# Reading a nanobody interface on a nucleotidyltransferase, swap by swap

The surface this nanobody covers is a stretch of helix and its neighbouring loops on a nucleotidyltransferase family protein from Parasphingorhabdus. It mixes greasy side chains, charged groups and glycines that leave the backbone exposed.

Target sequence: MNESFGIMLALLAAGQSSRFGDKDKLSALLGDKMLGLYAADAASDLPFARKLVIGSPAHDCAPQWGALGYQMIANEAAAQGQATSVRLAAAQAIASGASALCIMLADMPFVTNGHIGRLIAAFEQEGGTRTIASARHEQPMPPAIFPSGALETLLDLTGDAGARKLLGDALLIAGSDQLLTDIDTPEDLADANRNFKQSK

Starting nanobody (VHH): EVQLQASGGGLVQPGGSLRLSCAASGIISRIVEMSWYRQAPGKQREVVATITKPGLTLYQDSVEGRFTISRDMAKNTVYLQMNSLKPEDTAVYFCNAAVSGSRLRFYWGQGTQVTVSS

In silico complex, binder last:
Amino acid sequence: MNESFGIMLALLAAGQSSRFGDKDKLSALLGDKMLGLYAADAASDLPFARKLVIGSPAHDCAPQWGALGYQMIANEAAAQGQATSVRLAAAQAIASGASALCIMLADMPFVTNGHIGRLIAAFEQEGGTRTIASARHEQPMPPAIFPSGALETLLDLTGDAGARKLLGDALLIAGSDQLLTDIDTPEDLADANRNFKQSK
Amino acid sequence: EVQLQASGGGLVQPGGSLRLSCAASGIISRIVEMSWYRQAPGKQREVVATITKPGLTLYQDSVEGRFTISRDMAKNTVYLQMNSLKPEDTAVYFCNAAVSGSRLRFYWGQGTQVTVSS
């Protein structure tokens, strides 16, 4: 057991909201809080060596991301797709000598502290050398932890085959449909708000 | 460091209700999430319901609308209200706490049997 696994967290928040119309989806409200803050809150108290948000420093969530200990990293190539954010995160992890990179998506608001913690625990139990991925119905997906040995593959990510190979060898940590839901459209957000449950 | 005491299981007819309780003691200020898991004979242990520290609740698809997780902060106790029980809900139920620290740790309560049958 040790804290020497220096895992860098990258929360991807640079995606375009093309299926969300003219509005930025991460600034839209889920309950009484902006959508983009839920995943950041869930991960904020976990033992990451560094926490990054890949997104615009001018984003409405940026002050709160900063208050939660995230460093903003702008992605000037965000319009070219999510792979550009993954490559940027990998470059940051390599440059800082991180032992691993955990990738999370800001539009997955229901990922919990416990789920992320299970990914970290599995990563450490596997000796820090194996990709650990969340899974819905056995389909691997973010959040995922990539060991340092996988970072060059992420850095060169340009096609589906490379990503599929990295995730195909992953140890899977199952999550429910609800936990691993992403919000892509206004209808998704409306559905999430109708079903939003928060106990006092 | 954290001890979990689960109770409230039993035998009930289909359509009936049960309420499980899980009392937490020890260093509880660092609990970030509590969950109920269940394990049917021959099956993997699976999460049923979760409540996070700020109060977000999440449910497995098969129990959504029938089960409700709740808490009493004064008693450090989490509850699972199980309504409209079905034979497929028969399992040993476990409570689990995720505890923050230098790393996240998981603590398990003793299992409590729920049987939904004649």

Residues are numbered sequentially along each chain, not by an antibody scheme. Nobody has measured binding here: every structure and every effect below comes from a structure prediction model.

In the starting design, the nanobody's CDR2 loop lies against the target's F110, T112, Q178, L179 and F196. CDR1 and CDR3 meet the helix carrying target N113, G114, G117 and R118, and CDR3 also reaches target L46 and E124. Each mutant is built on the current lead, the best design so far, and compared with it. Swaps are always in the nanobody.

## 1. S29->V

Q: S29, in CDR1, has no steady contact with the target. What does a greasier valine do there?

A: Predicted binding is about the same. Valine makes no lasting contact either, so it presumably has nothing to bury itself against. The starting design remains the current lead.

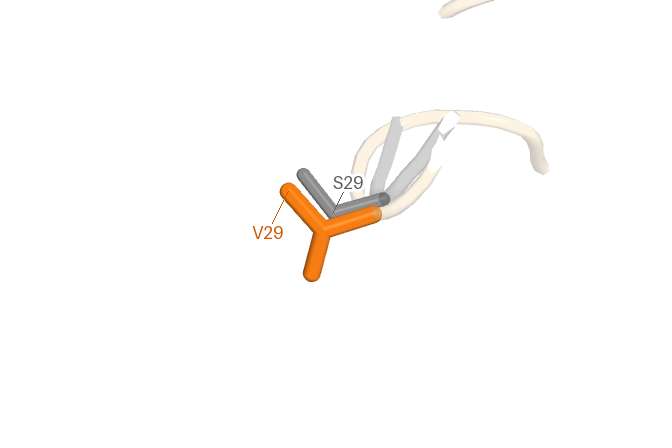
S29->V, with no target residue near enough to draw; close-ups show the old side chain in gray, the new one in orange and target residues in blue. Each close-up shows one of several predicted models, with close polar atoms joined by dashes; the text goes by what most predictions agree on, which may be fewer bonds.

## 2. L56->F and Y59->D

Q: In CDR2, L56 rests on target F110 and F196, and Y59 has a backbone hydrogen bond to target Q178. What if they become phenylalanine and aspartate?

A: The mutant scores level with the current lead and is not kept. F56 meets the same two aromatic rings, and D59 retains the backbone bond. Both roles appear to survive, though opposing effects could cancel in a paired swap.

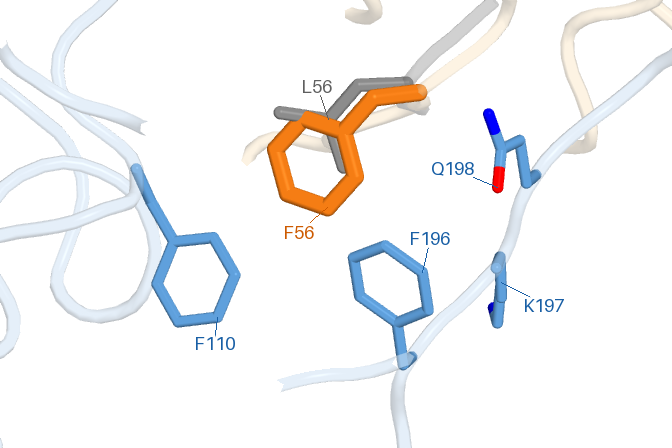
L56->F beside target F110, F196, K197 and Q198.

## 3. K53->S

Q: K53 sits in CDR2 without a stable hold on the target. Does trading its long, positive side chain for serine matter?

A: Yes, predicted binding is far stronger, and this mutant becomes the current lead. S53 has no steady contact itself, but its surroundings change. Nanobody E33 now packs against target G114 and framework V47 against target G175 and S176, while nanobody V32 leaves target N113. Removing the lysine may let the nanobody seat itself better, an indirect effect.

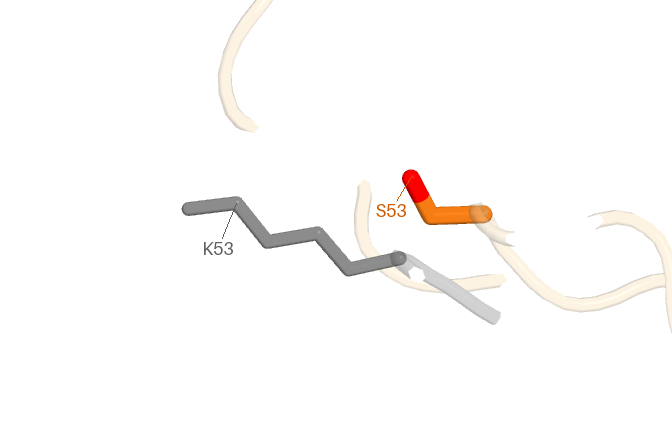
K53->S, with no target residue within drawing range.

## 4. N96->Q

Q: N96, at the base of CDR3, hydrogen-bonds to target R118. How does glutamine, the same amide on a longer stalk, compare?

A: Computed binding goes down sharply. Q96 loses the bond and finds no replacement. Hydrogen bonds depend on distance and angle, so one extra methylene probably puts the amide out of position. N96 stays.

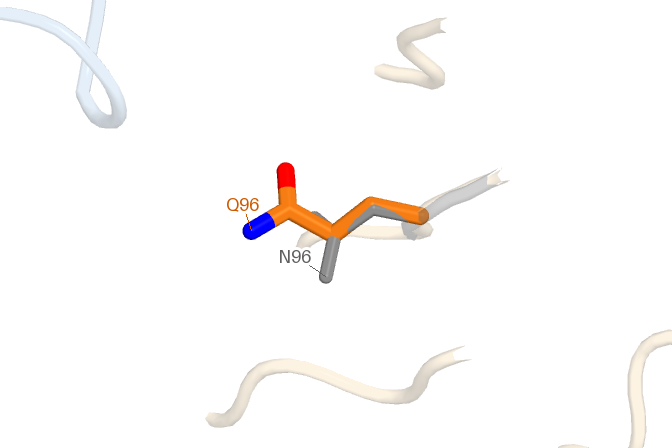
N96->Q, with the old nanobody overlaid on the new pose and no target residue close enough to show.

## 5. E33->T and A98->Q

Q: E33 in CDR1 hydrogen-bonds to target T112 and the backbone of G114, and also packs on that glycine. A98 in CDR3 just grazes G114. What follows from shortening the first and enlarging the second?

A: The mutant is far less likely to bind, by the model, which cannot place it with confidence. Threonine may fall short of the glutamate's partners, or glutamine may crowd the helix. This pair cannot separate the two, and both swaps are dropped.

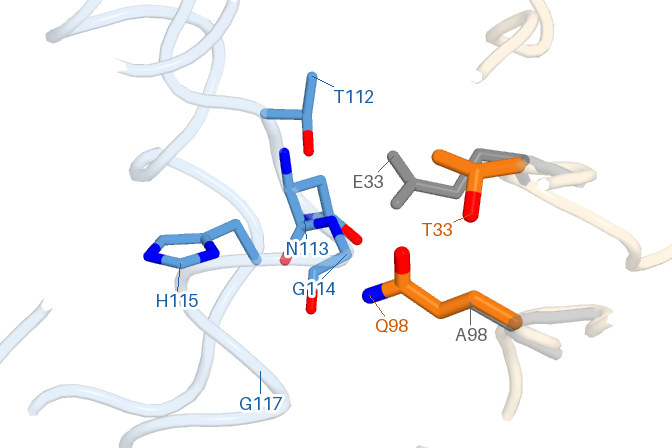
E33->T and A98->Q, overlaid on the earlier pose near target T112, N113, G114, H115 and G117.

## 6. A98->G

Q: A98 only brushes target G114. What happens when its methyl group is removed?

A: Predicted binding is far weaker, with no reliable pose, so alanine stays. Such a light contact hardly explains the loss. Glycine may loosen the base of CDR3, or leave a gap where the methyl fitted.

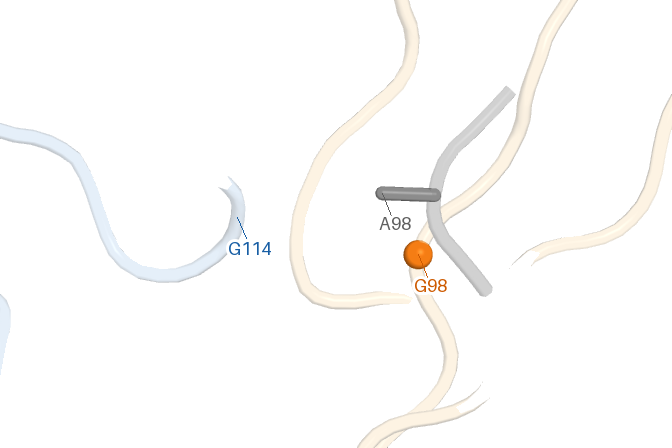
A98->G next to target G114.

## 7. Y59->E

Q: In the current lead, Y59 packs against target Q178 as well as hydrogen-bonding to it through the backbone. How does glutamate fare?

A: It scores far below the lead and is set aside. A backbone bond to Q178 survives, but the packing and the backbone-to-backbone pairing go. Nanobody V47 also leaves target G175 and S176, and nanobody Q60 loses its bond to target D177, although nanobody D61 gains one.

Aspartate was tolerated here in mutant 2, but alongside another swap and before K53->S. The tyrosine may matter more once it lies against Q178.

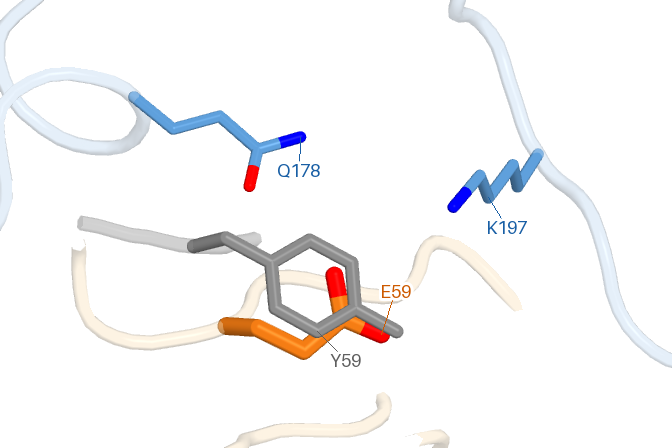
Y59->E with target Q178 and K197.

## 8. L58->N

Q: L58 in CDR2 nestles among target F110, Q178 and L179. What about asparagine, similar in size but polar?

A: Computed binding drops steeply, and no trustworthy pose emerges. With phenylalanine and leucine lining this patch, an amide would likely shed its water and get little in return. The lead keeps L58.

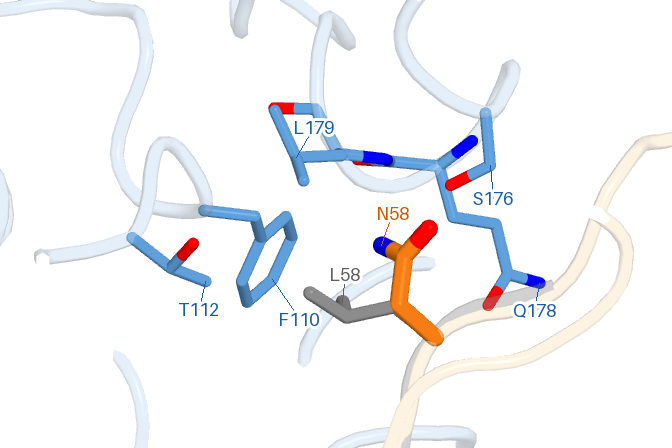
L58->N, overlaid on the earlier pose among target F110, T112, S176, Q178 and L179.

## 9. F106->M

Q: F106 in CDR3 lies on target G117 and R118. What does a flexible methionine do in place of the ring?

A: By the model, this mutant is much less likely to bind, and it has no settled pose. A glycine leaves a flat spot on a helix, which a rigid ring can cover while leaning on the adjacent arginine. Methionine is hydrophobic too, but probably the wrong shape. F106 remains.

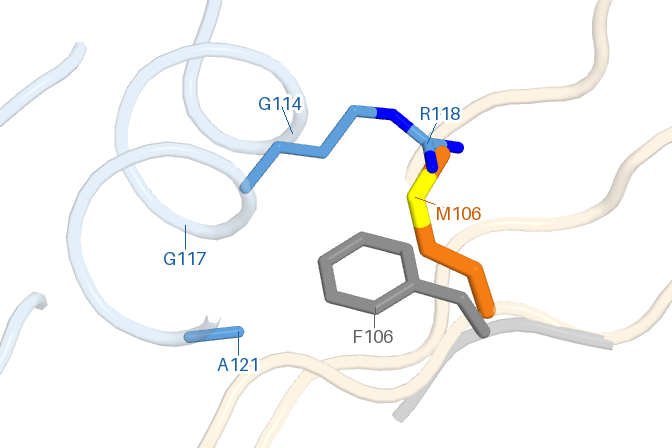
F106->M, overlaid on the earlier pose by target G114, G117, R118 and A121.

## 10. Y59->H

Q: Y59 holds target Q178 through both packing and backbone bonds. How does histidine's smaller ring perform?

A: Predicted binding is much weaker, and the swap is dropped. The pose shifts, leaving H59 only skimming target S176 and Q178. Nanobody E33 moves from target T112 and G114 to N113, and nanobody V47 comes off target G175. In this lead, the full tyrosine seems to help hold the wider interface in register.

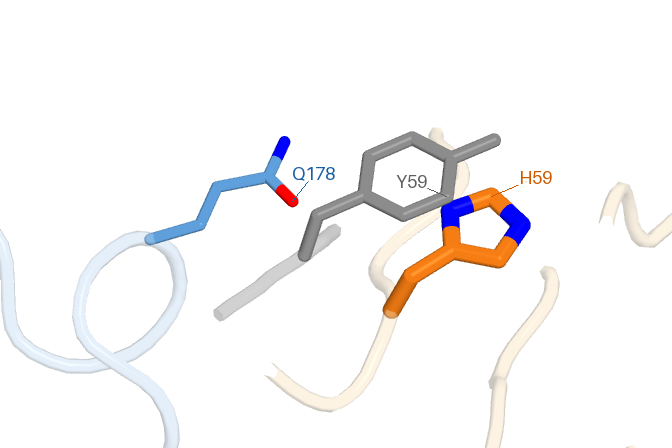
Y59->H beside target Q178.

## 11. R105->S

Q: R105 lies between two CDR3 residues that touch the target, yet has no steady contact of its own. What does serine change?

A: Computed binding goes up, making this mutant the current lead. S105 forms no lasting contact either, so the contacts do not explain the gain. Shedding a bulky, positive side chain may help the loop settle near target R118.

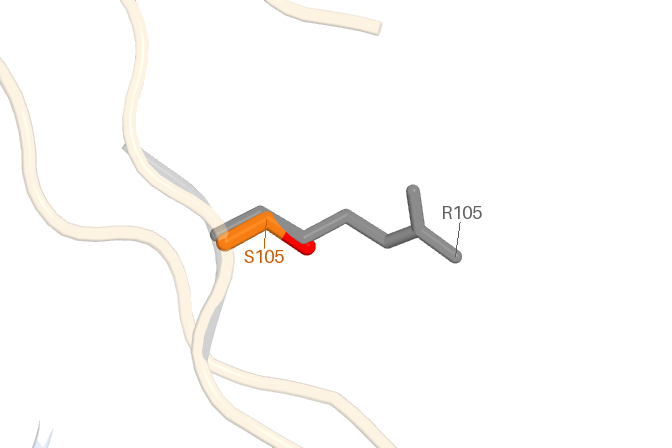
R105->S, with no target residue near enough to appear.

## 12. F106->T

Q: F106 still covers target G117 and R118 in the new lead. What is the effect of a small, polar threonine?

A: The mutant scores far below the lead and is not kept. T106 has no stable contact, and the nanobody shifts. It gains backbone-mediated bonds along target S176 to Q178, but its E33 loses target T112 and G114. Threonine is probably too short to anchor CDR3 on the helix.

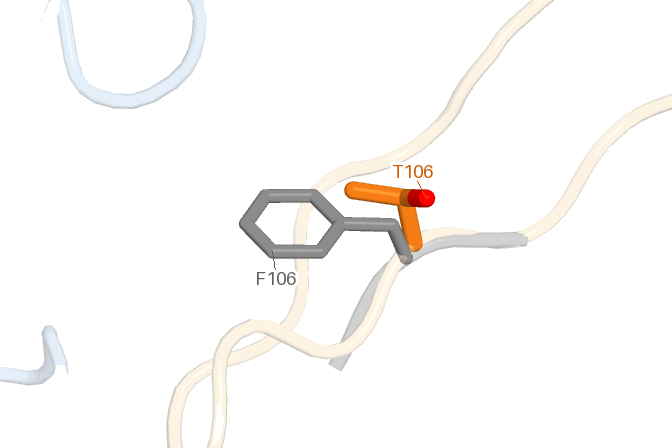
F106->T, with the old nanobody overlaid on the new pose and no target residue in range.

## 13. F106->L

Q: And if leucine replaces the F106 ring on target G117 and R118?

A: Predicted binding is weaker, though the loss is smaller than with threonine. L106 still packs on R118 but misses G117, and nearby nanobody L104 loses target L46 and N113. Leucine seems to do only part of the ring's job; the contacts do not say why it fares better than methionine. The lead is unchanged.

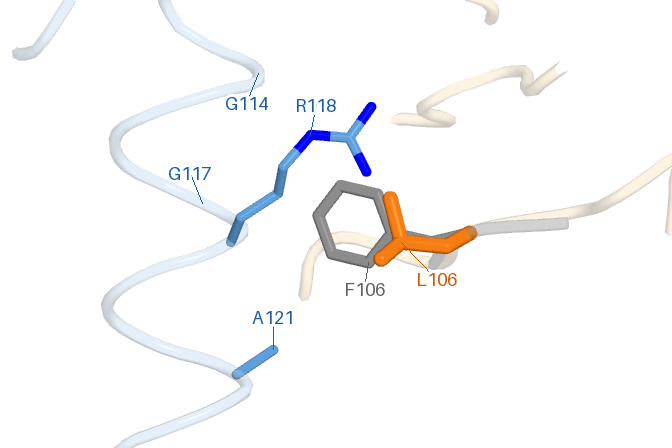
F106->L with target G114, G117, R118 and A121.

## 14. R30->S

Q: R30 in CDR1 makes no steady target contact. What does swapping this arginine for serine do?

A: Computed binding holds about steady, and the swap is not carried forward. S30 also stays off the target. Removing a positive charge evidently does not help everywhere.

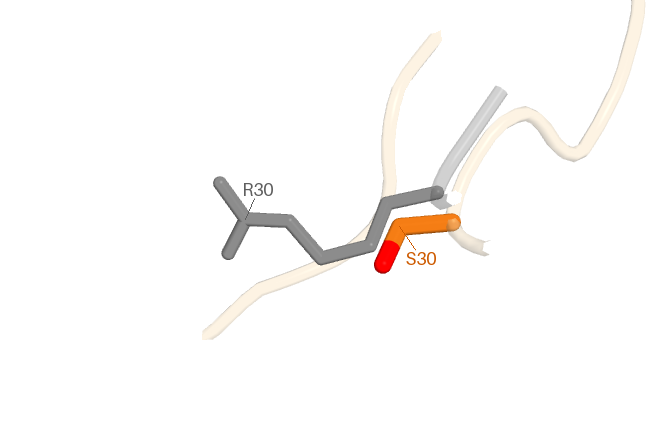
R30->S, with no target residue close enough to draw.

## 15. E33->N

Q: E33 hydrogen-bonds to target T112 and packs against G114. How does a shorter, neutral asparagine compare?

A: The mutant is far less likely to bind, by the model, and cannot be confidently positioned. Unlike mutant 5, this isolates position 33. Asparagine can hydrogen-bond, so the glutamate's reach, its charge or both are probably needed. E33 stays.

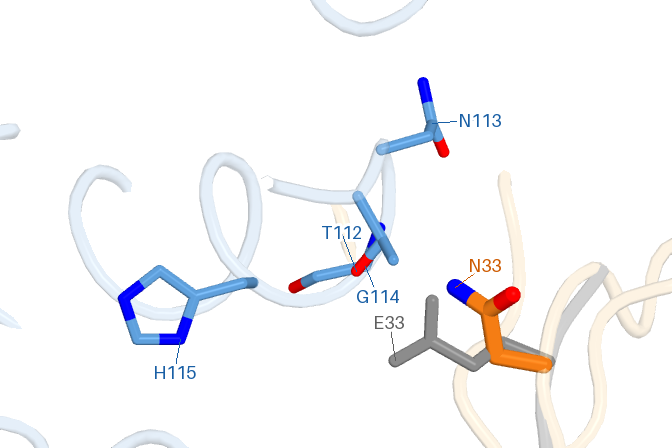
E33->N, overlaid on the earlier pose near target T112, N113, G114 and H115.

## 16. I28->T and R30->E

Q: Neither I28 nor R30 in CDR1 holds on to the target. What if one turns polar and the other reverses its charge?

A: The mutant scores above the current lead and takes its place. Neither new residue makes a steady contact, but nanobody T52 now packs on target T112. A change in loop shape or overall charge could be responsible. Neither swap was tried alone, so the credit belongs to the pair.

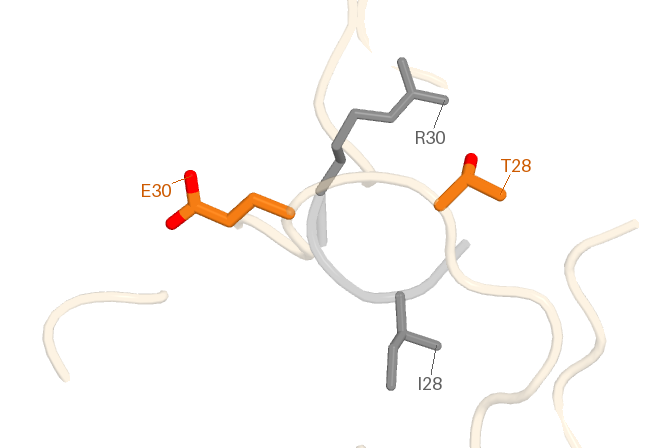
I28->T and R30->E, with the old nanobody overlaid on the new pose and no target residue in range.

## 17. P54->S

Q: P54 in CDR2 has no steady target contact in the current lead. What happens when serine replaces the rigid proline?

A: Predicted binding is essentially unchanged, and the lead keeps proline. S54 makes no lasting contact, and nanobody T52 slips off target T112. That suggests the T52 contact alone does not account for the previous gain.

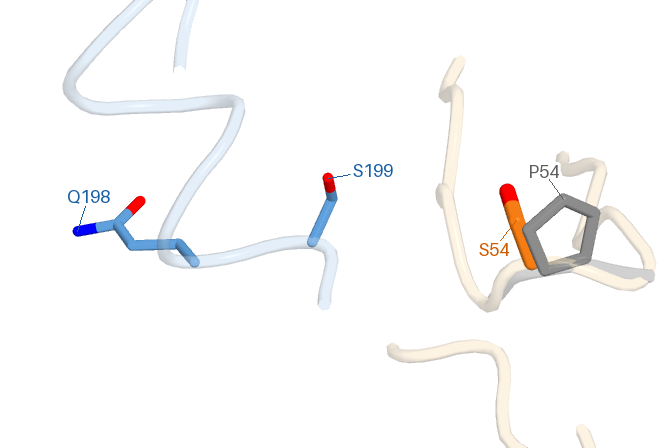
P54->S near target Q198 and S199.

## 18. F106->Y

Q: F106 now spans target G117, R118 and A121. What does adding a hydroxyl to its ring do?

A: Computed binding goes down, and the swap is not kept. Y106 hydrogen-bonds to target N113 instead of lying on its old patch, and the pose shifts. Nanobody E33 trades target T112 and G114 for N113, and nanobody V47 leaves target G175. The hydroxyl probably fits poorly in the original seat, and its new bond does not make up for the move.

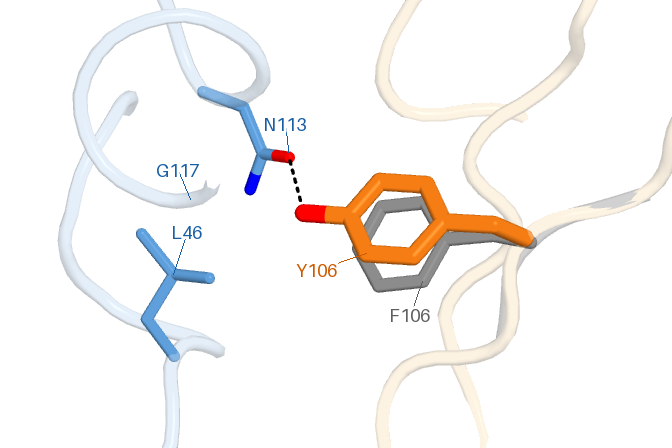
F106->Y, with the old nanobody overlaid on the new pose, beside target L46, N113 and G117.

## The best design

Mutant 16 is the best overall, carrying I28->T, R30->E, K53->S and R105->S. Its predicted binding is far stronger than that of the starting design, and the model is confident in its interface.

Final nanobody: EVQLQASGGGLVQPGGSLRLSCAASGITSEIVEMSWYRQAPGKQREVVATITSPGLTLYQDSVEGRFTISRDMAKNTVYLQMNSLKPEDTAVYFCNAAVSGSRLSFYWGQGTQVTVSS

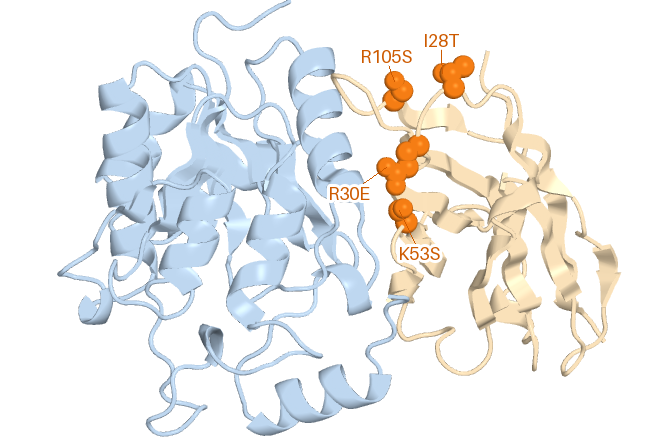
The final complex, with the target in pale blue, the nanobody in pale orange and side chains that differ from the start as orange spheres.

## What this target wants

On the target's helix, the predictions favor a close fit from the nanobody: glutamate at 33 for T112 and G114, asparagine at 96 for R118, and alanine at 98. At 106 they prefer phenylalanine, lying across target G117, R118 and A121, to every alternative tried.

On the neighbouring loops and short helix, they favor leucine at nanobody 58 against target F110 and L179, and tyrosine at 59 against Q178. Position 56 meets target F110 and F196 with leucine, and apparently with phenylalanine too. Other modelled contacts go untested, including nanobody L104 on target L46 and the salt bridges from nanobody R103 to target E124 and nanobody D61 to target R136.

The predictions argue against changing the reach of the polar anchors, putting a polar group at 58 or glycine at 98, and accepting a new hydrogen bond that displaces the pose. The computed gains all come from positions with no steady target contact: serine at 53 and 105, and the T28 and E30 pair. Here the model favors keeping the contact residues and tuning the loops around them.